# Nanobody design against the toxin RelE

The target is the addiction module toxin RelE from Pseudomonadota.

Target sequence: MAFVIRYYSVDVQSGIASLPASLIARYIALTERMIDYGPNLGAPHTKALGDGLFELRLKSADGIARVFFALQAGQIIVMLHSLVKKNQKTPPRDLRLAVSRLQEIRRAPR

Starting nanobody (numbered sequentially, as is the target): QVQLVETGGGLVQPGGSLRLSCTASGFSIKYNAMTWYRQAPGKQRELVAVIQADGSSTNYTDSVRGRFTISRDNTKNMVYLQMNSLKPEDTAVYYCNVLGETSWGQGTQVTVSS

Predicted starting complex, target first:
């Protein structure tokens, strides 16, 4: 019934662990809701980016972060990449990395 | 099987110190960022501290920064929380976990009272 969170790699988990503490707290709170109620929390917390890519939107007094994720069969949420937003726009490099990792997990489904 | 057991809690006066331990069994912590949380009665569980898998960096919530220190010993499969300059508002049950996991142990009670 409940969803499960997995990480594309140890480096993705490490990136989330490197966020400012208040943003880590938001990540934990929102992912607990995703596990219990499903990954589509809706605005302002999640946004569909097309082609099966989604973003989790984190905001606190210490800043703004994004965590890109995708869904796999079996109610699995795979965290693909995270970034701290220093500017208003997401850098294209970070988006391309998330897309690339999504394509990789689709090619090796197992 | 997979288990995290918190110990080291107790009753302490304001200004005192305690050292909490978290022992993992059934898996190795060396590949995971580890966290401490706390929950006071009637309140939501809150993040206290995070440490990277290799111990290279740590983060703390503002209310404990400078007073608490998270550390780890991957060879013993343990995580620690050194708590100094304790205040009544630190009274809570303390839990450790792998970052992102939602299965909680029994926790360890810390009570700061005169």
């Amino acid at each position: 019934m409940a969803f499960v969170i997995r990480y594309y790699s140890v480096d993705v988990q490490s990136g989330i662990a490197s966020l400012p503490a208040s943003l880590i707290a938001r990540y934990i709170a929102l992912t607990e809701r995703m596990i219990d109620y499903g990954p589509n929390l809706g605005a302002p917390h999640t946004k569909a980016l097309g082609d099966g890519l989604f973003e989790l939107r984190l905001k606190s007094a210490d800043g703004i972060a994004r965590v890109f994720f995708a869904l796999q069969a079996g109610q699995i949420i795979v965290m693909l990449h995270s970034l701290v937003k220093k500017n208003q726009k997401t850098p294209p490099r970070d988006l391309r990395l998330a897309v690339s990792r999504l394509q990789e997990i689709r090619r090796a489904p197992r | 099987q997979v288990q995290l057991v918190e110990t080291g809690g107790g009753l302490v006066q304001p200004g005192g110190s305690l050292r909490l331990s978290c022992t993992a069994s059934g898996f190795s912590i060396k590949y995971n960022a580890m966290t401490w949380y706390r929950q006071a009665p009637g309140k939501q569980r809150e993040l206290v501290a995070v440490i990277q898998a290799d111990g290279s960096s740590t983060n703390y919530t503002d209310s404990v920064r400078g007073r608490f220190t998270i550390s780890r010993d991957n060879t013993k499969n343990m995580v620690y929380l050194q708590m100094n300059s304790l205040k009544p508002e630190d009274t809570a049950v303390y839990y450790c976990n792998v970052l992102g996991e939602t299965s909680w142990g029994q926790g360890t009670q810390v009570t700061v009272s005169s």

Every structure and binding effect here is a computed prediction, not a measurement.

## Round 1

Aspartate in place of Asn59, tryptophan in place of Val98 and glutamine in place of Leu99 in the binder produce far looser predicted binding than the reference, the starting design.

In the reference, Asn59 in CDR2 hydrogen-bonds to the backbone of target Leu19 and rests on target Ala21. In CDR3, Val98 grazes target Gln13, while Leu99 lies against target Ile16, Ala17 and Ile28. The variant has no reliable pose, leaving its contacts unknown.

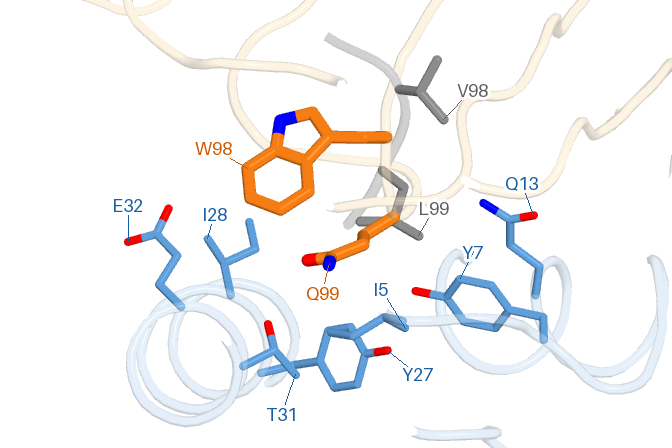
Gln99 and Trp98 near target Tyr7, Gln13 and Ile28, with old side chains gray, new ones orange and target residues blue. These views use one predicted model apiece and draw its polar contacts as dashes; only those that persist from model to model count as bonds in the text.

## Round 2

The variant with proline in place of Asn59 and tryptophan in place of Leu99 is predicted to bind far worse.

It cannot be placed with confidence. Proline lacks the amide that could bond to the target backbone, and tryptophan may crowd the helical surface where leucine fits.

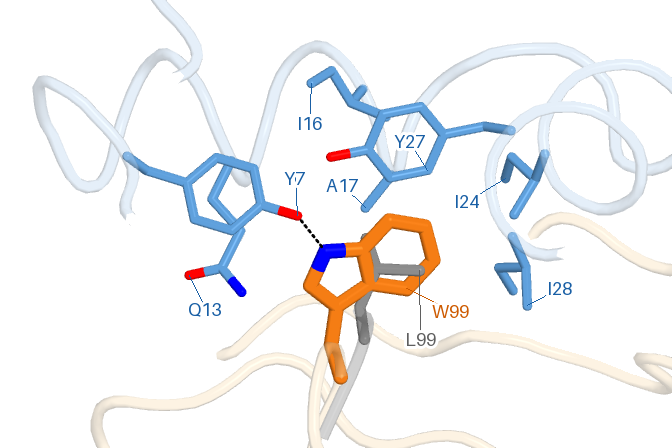
Tryptophan in place of Leu99, near target Ile16, Ala17 and Ile28.

## Round 3

With isoleucine in place of both Asn59 and Leu99, the binder likely ranks far below the reference.

No dependable complex emerges. The change at 99 is conservative, although it moves the side-chain branch closer to the backbone. Losing the Asn59 amide is common to every variant so far, which makes it a suspect.

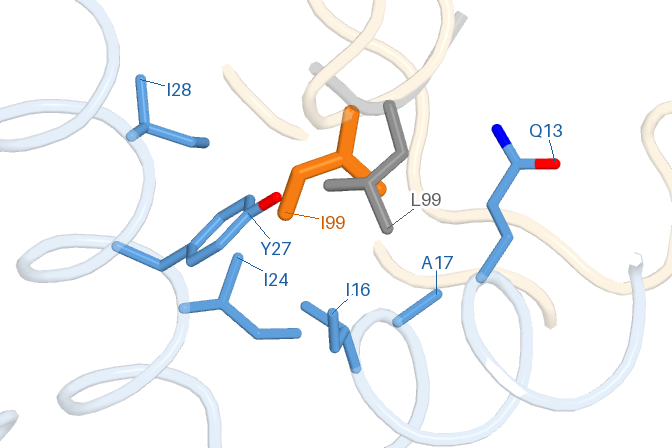
Isoleucine in place of Leu99, near target Ile16, Ile24 and Ile28.

## Round 4

Given leucine in place of Gln52 and tyrosine in place of Val98, the binder's hold is expected to loosen greatly.

Gln52 in CDR2 hydrogen-bonds to target Ser18 and the backbone of target Ser14, which a leucine side chain cannot do. With the pose unresolved, added bulk at 98 is an equally possible cause.

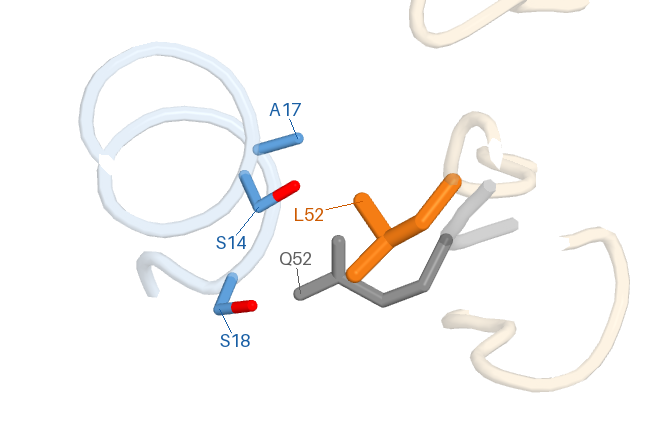
Leucine in place of Gln52, beside target Ser14, Ala17 and Ser18.

## Round 5

Glutamine in place of Tyr31 and methionine in place of Asn59 produce looser predicted binding.

Tyr31 in CDR1 only brushes target Val10 and Gln13, whereas Asn59 bonds to the target backbone. The variant's placement is uncertain, but the result fits a preference for asparagine at 59. The starting design remains the reference.

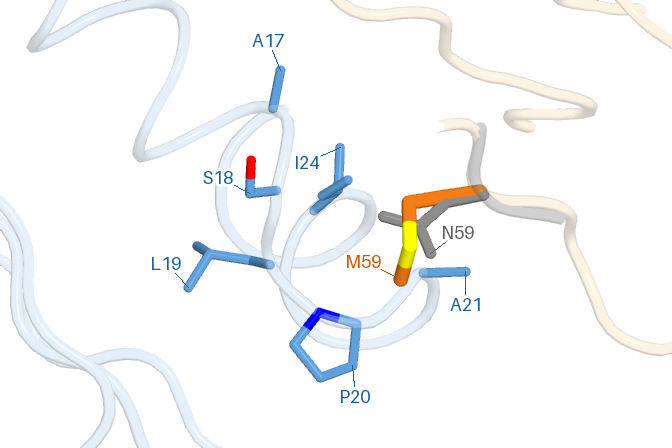
Methionine in place of Asn59, near target Leu19, Pro20 and Ala21.

## Round 6

The variant with asparagine in place of Gln52 and glutamine in place of Gly100 is predicted to bind far better.

Gly100 in CDR3 hardly reaches target Tyr7 and Ile35, but Gln100 lies against target Tyr7 and Tyr27, plausibly filling space that glycine leaves empty. The shorter Asn52 still touches target Ser14 but gives up the hydrogen bonds, and binder Ser57 now bonds to target Ser18. Binder Leu99 loses contact with target Ala17. The credit cannot be divided, and both changes enter the new reference.

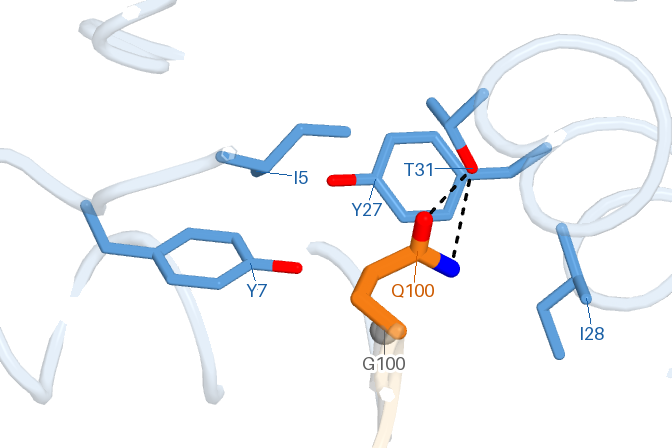
Glutamine in place of Gly100, near target Tyr7, Tyr27 and Thr31.

## Round 7

With aspartate in place of each of Asn32, Asn52 and Ser57, the binder likely ranks far below the reference.

Asn32 in CDR1 skims target Gln13, while Asn52 and Ser57 in CDR2 meet target Ser14 and Ser18. The variant finds no convincing pose. Clustered carboxylates may be costly to bury against these uncharged residues, though no single one is shown to be responsible.

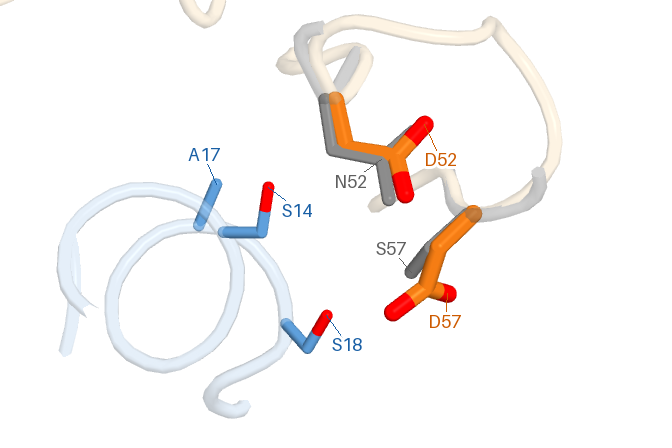
Asp52 and Asp57 overlaid on the reference pose, near target Ser14 and Ser18.

## Round 8

Given glutamate in place of Ala33, tyrosine in place of Val50 and aspartate in place of Gln100, the binder's hold is expected to loosen greatly.

Ala33 in CDR1 sits against target Gln13 and bonds to it through the backbone. Val50 in CDR2 covers target Ala17 and Ile24. Larger residues may not fit either site, and aspartate shortens and charges the side chain facing the target tyrosines. No trustworthy pose distinguishes these explanations.

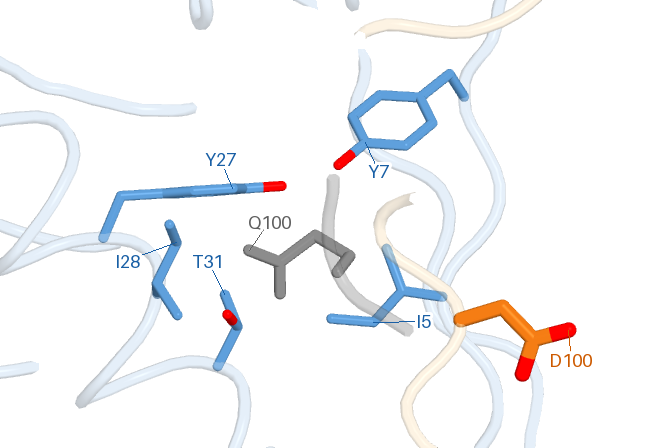
Asp100 overlaid on the reference pose, near target Tyr7 and Tyr27.

## Round 9

Phenylalanine in place of Tyr31 and serine in place of Asp54 produce looser predicted binding.

Phe31 rests on target Val10 just as Tyr31 does, and neither residue at 54 in CDR2 keeps a steady target contact. The contacts do not explain the decline.

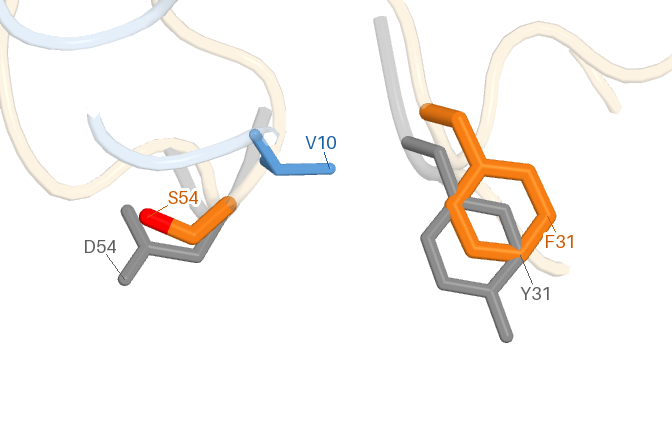
Phe31 and Ser54, shown with target Val10.

## Round 10

The variant with phenylalanine in place of Tyr31, methionine in place of Asn32 and aspartate in place of Val50 is predicted to bind far worse.

Its pose is undetermined. Aspartate would put a charge against nonpolar target Ala17 and Ile24, a plausible penalty, although the changes beside target Val10 and Gln13 may contribute.

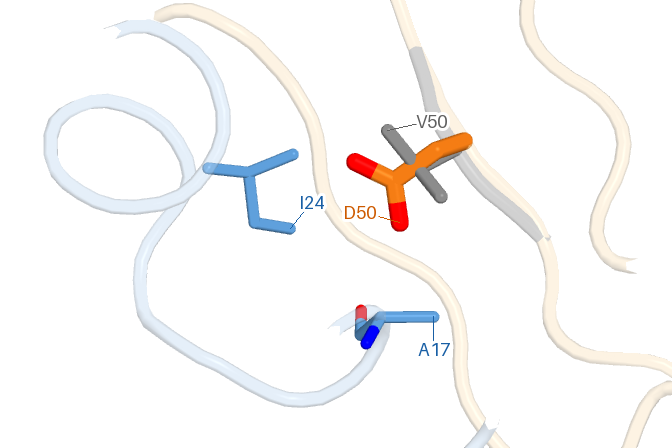
Asp50 overlaid on the reference pose, beside target Ala17 and Ile24.

## Round 11

With arginine in place of Asn52, glycine in place of Leu99 and leucine in place of Gln100, the binder likely ranks far below the reference.

No clear binding arrangement appears. Arginine brings length and charge beside target Ser14, glycine removes the side chain touching target Ile28, and leucine removes the amide near the target tyrosines. Any of these could matter.

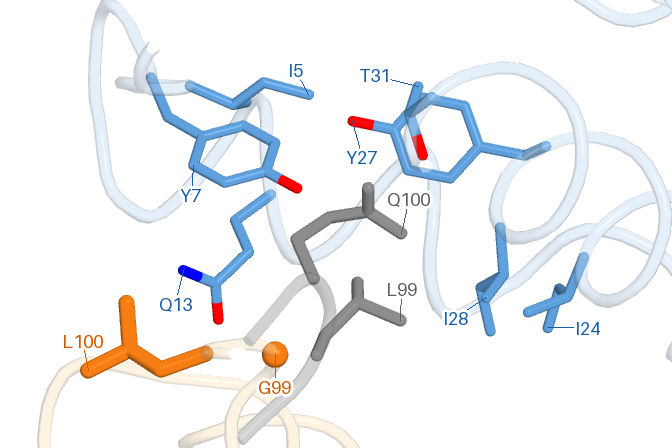
Leu100 and Gly99 overlaid on the reference pose, near target Tyr7, Tyr27 and Ile28.

## Round 12

Given aspartate in place of Asn32 and threonine in place of Ala33, the binder's hold is expected to loosen greatly.

Both positions face target Gln13, and the variant cannot be positioned reliably. A branched threonine may obstruct the close approach alanine allows, while aspartate loses the hydrogen-bond donor of asparagine.

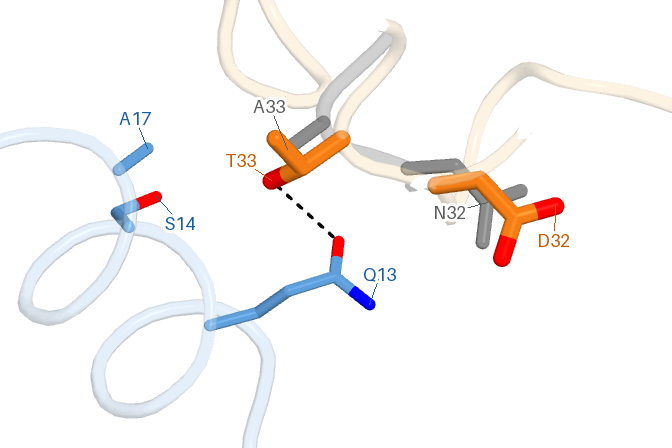
Thr33 and Asp32, near target Gln13, Ser14 and Ala17.

## Round 13

Tryptophan in place of Val50 and threonine in place of Ser57 produce far looser predicted binding.

The complex is poorly defined. Threonine retains a hydroxyl that could bond to target Ser18, so suspicion falls more on tryptophan's bulk against target Ala17 and Ile24. The round 6 design remains the reference.

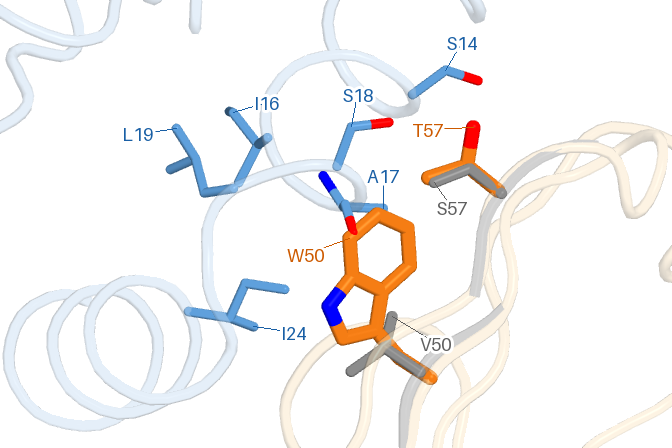
Trp50 and Thr57 overlaid on the reference pose, near target Ala17, Ser18 and Ile24.

## Round 14

The variant with isoleucine in place of Tyr31, aspartate in place of Ser57 and glutamate in place of Leu99 is predicted to bind better.

The pose shifts. Glu99 trades packing on target Ile28 for a hydrogen bond to target Tyr7, whose hydroxyl suits a carboxylate. Position 57 leaves target Ser18 to rest on target Ala21 and bond to its backbone, despite the like charge of target Asp62 nearby. Ile31 only grazes target Val10, Gln13, Ser14 and Ala17.

Binder Asn32 now bonds to target Gln13, binder Ala33 moves from that residue onto target Ala17 and Ile24, and framework Tyr37 loses target Ile28. Asp57 also appears in round 7, so its effect may depend on the accompanying changes. All three changes carry forward into the new reference.

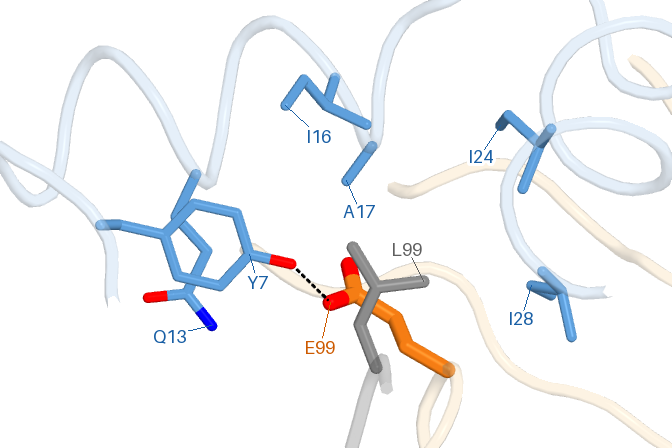
Glutamate in place of Leu99, near target Tyr7, Ile24 and Ile28.

## Round 15

With phenylalanine in place of Ile31 and asparagine in place of Gln100, the binder likely ranks alongside the reference.

Phe31 settles on target Val10. Where Gln100 bonds to target Tyr7 and touches Ile35, Asn100 bonds to target Tyr7, Tyr27 and Thr31 and touches Ile5. Binder Val50 gains target Ile28, and binder Thr102 gains target Ile35. These extra contacts bring no predicted advantage, though they suggest that either amide suits this hydroxyl-rich patch. The reference is unchanged.

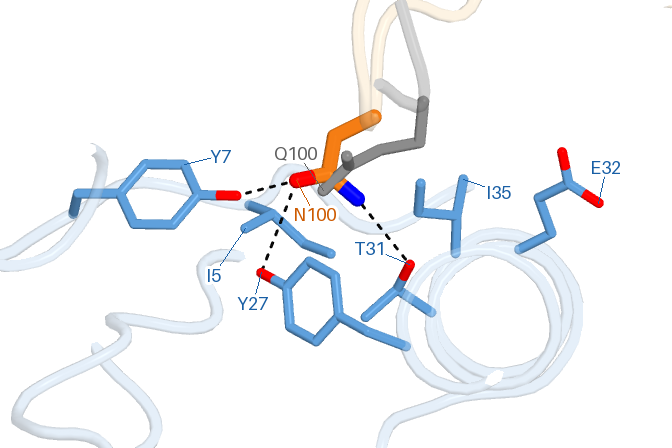
Asparagine in place of Gln100, near target Ile5, Tyr7, Tyr27 and Thr31.

## Round 16

Given isoleucine in place of Asn52, glutamine in place of Asp57 and tyrosine in place of Glu99, the binder's hold is expected to loosen greatly.

Asn52 lightly touches target Ala17, Ser18, Leu19 and Ile24. The other changes replace the carboxylates bonded to target Ala21 and Tyr7, which may undermine the shifted arrangement, but no credible pose is available to check.

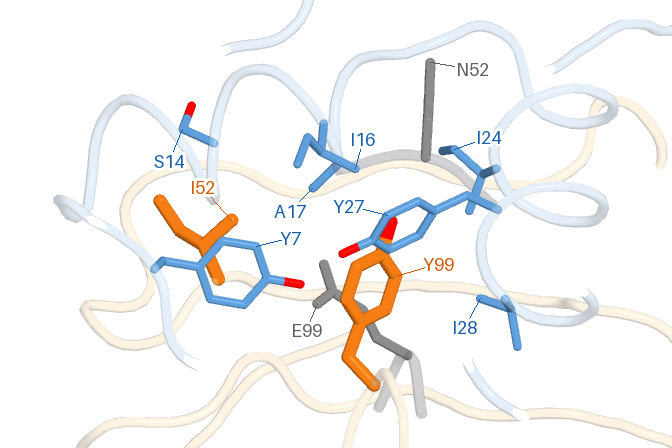
Tyr99 and Ile52, near target Tyr7, Ala17 and Ile24.

## Round 17

Aspartate in place of Asn52 and leucine in place of Gln100 produce far looser predicted binding.

The variant's placement is again unreliable. Leucine cannot keep a side-chain hydrogen bond to target Tyr7, and aspartate adds charge near target Ala17 and Ile24, possibly also repelling binder Asp57.

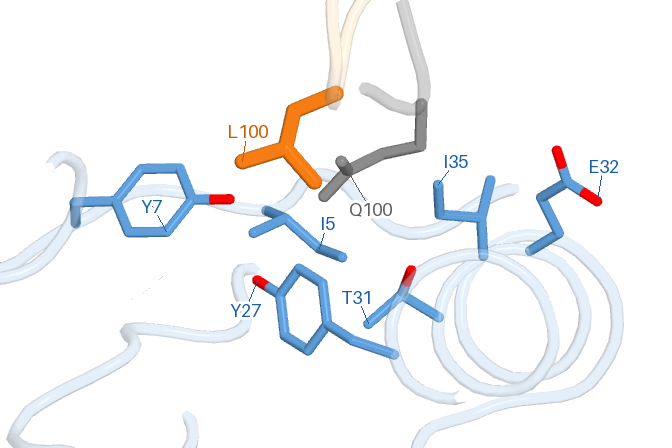
Leu100 overlaid on the reference pose, near target Tyr7, Tyr27 and Ile35.

## The final design

The round 14 design is the best overall, with a confidently modelled interface and far better predicted binding than the start. It carries Ile31, Asn52, Asp57, Glu99 and Gln100.

Final sequence: QVQLVETGGGLVQPGGSLRLSCTASGFSIKINAMTWYRQAPGKQRELVAVINADGSDTNYTDSVRGRFTISRDNTKNMVYLQMNSLKPEDTAVYYCNVEQETSWGQGTQVTVSS

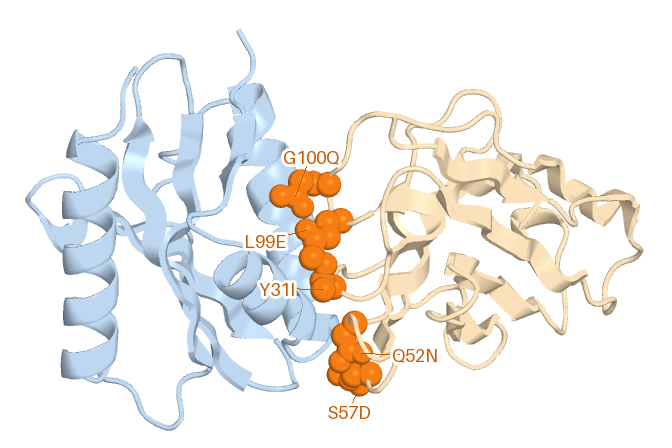
The whole final complex, with the target pale blue, the binder pale orange and side chains that differ from the start as orange spheres.

## What the target favors

The predictions favor compact nonpolar side chains against the target's helical face. Binder Ala33 covers target Ala17 and Ile24, Val50 covers target Ile24 and Ala25, and framework Leu47 meets target Ala25. Binder Ala53 rests on target Ala17 and forms a backbone-to-backbone hydrogen bond with it.

Around this patch, they favor polar partners. Target Tyr7 bonds to binder Glu99 and Gln100, with asparagine apparently also acceptable at 100. Binder Asn32 bonds to target Gln13, Tyr37 to target Glu32, and Asp57 to the backbone of target Ala21. Binder Asn59 lies against target Ala21 and Ser22, and asparagine is also the favored residue at 52.

The predictions discourage larger or charged residues at binder positions 33 and 50, aromatics at 98 and 99, leucine or aspartate at 100, hydrophobic or charged residues at 52, and replacing Asn32 or Asn59. Every round combines changes, so these preferences are inferences and may depend on the pose.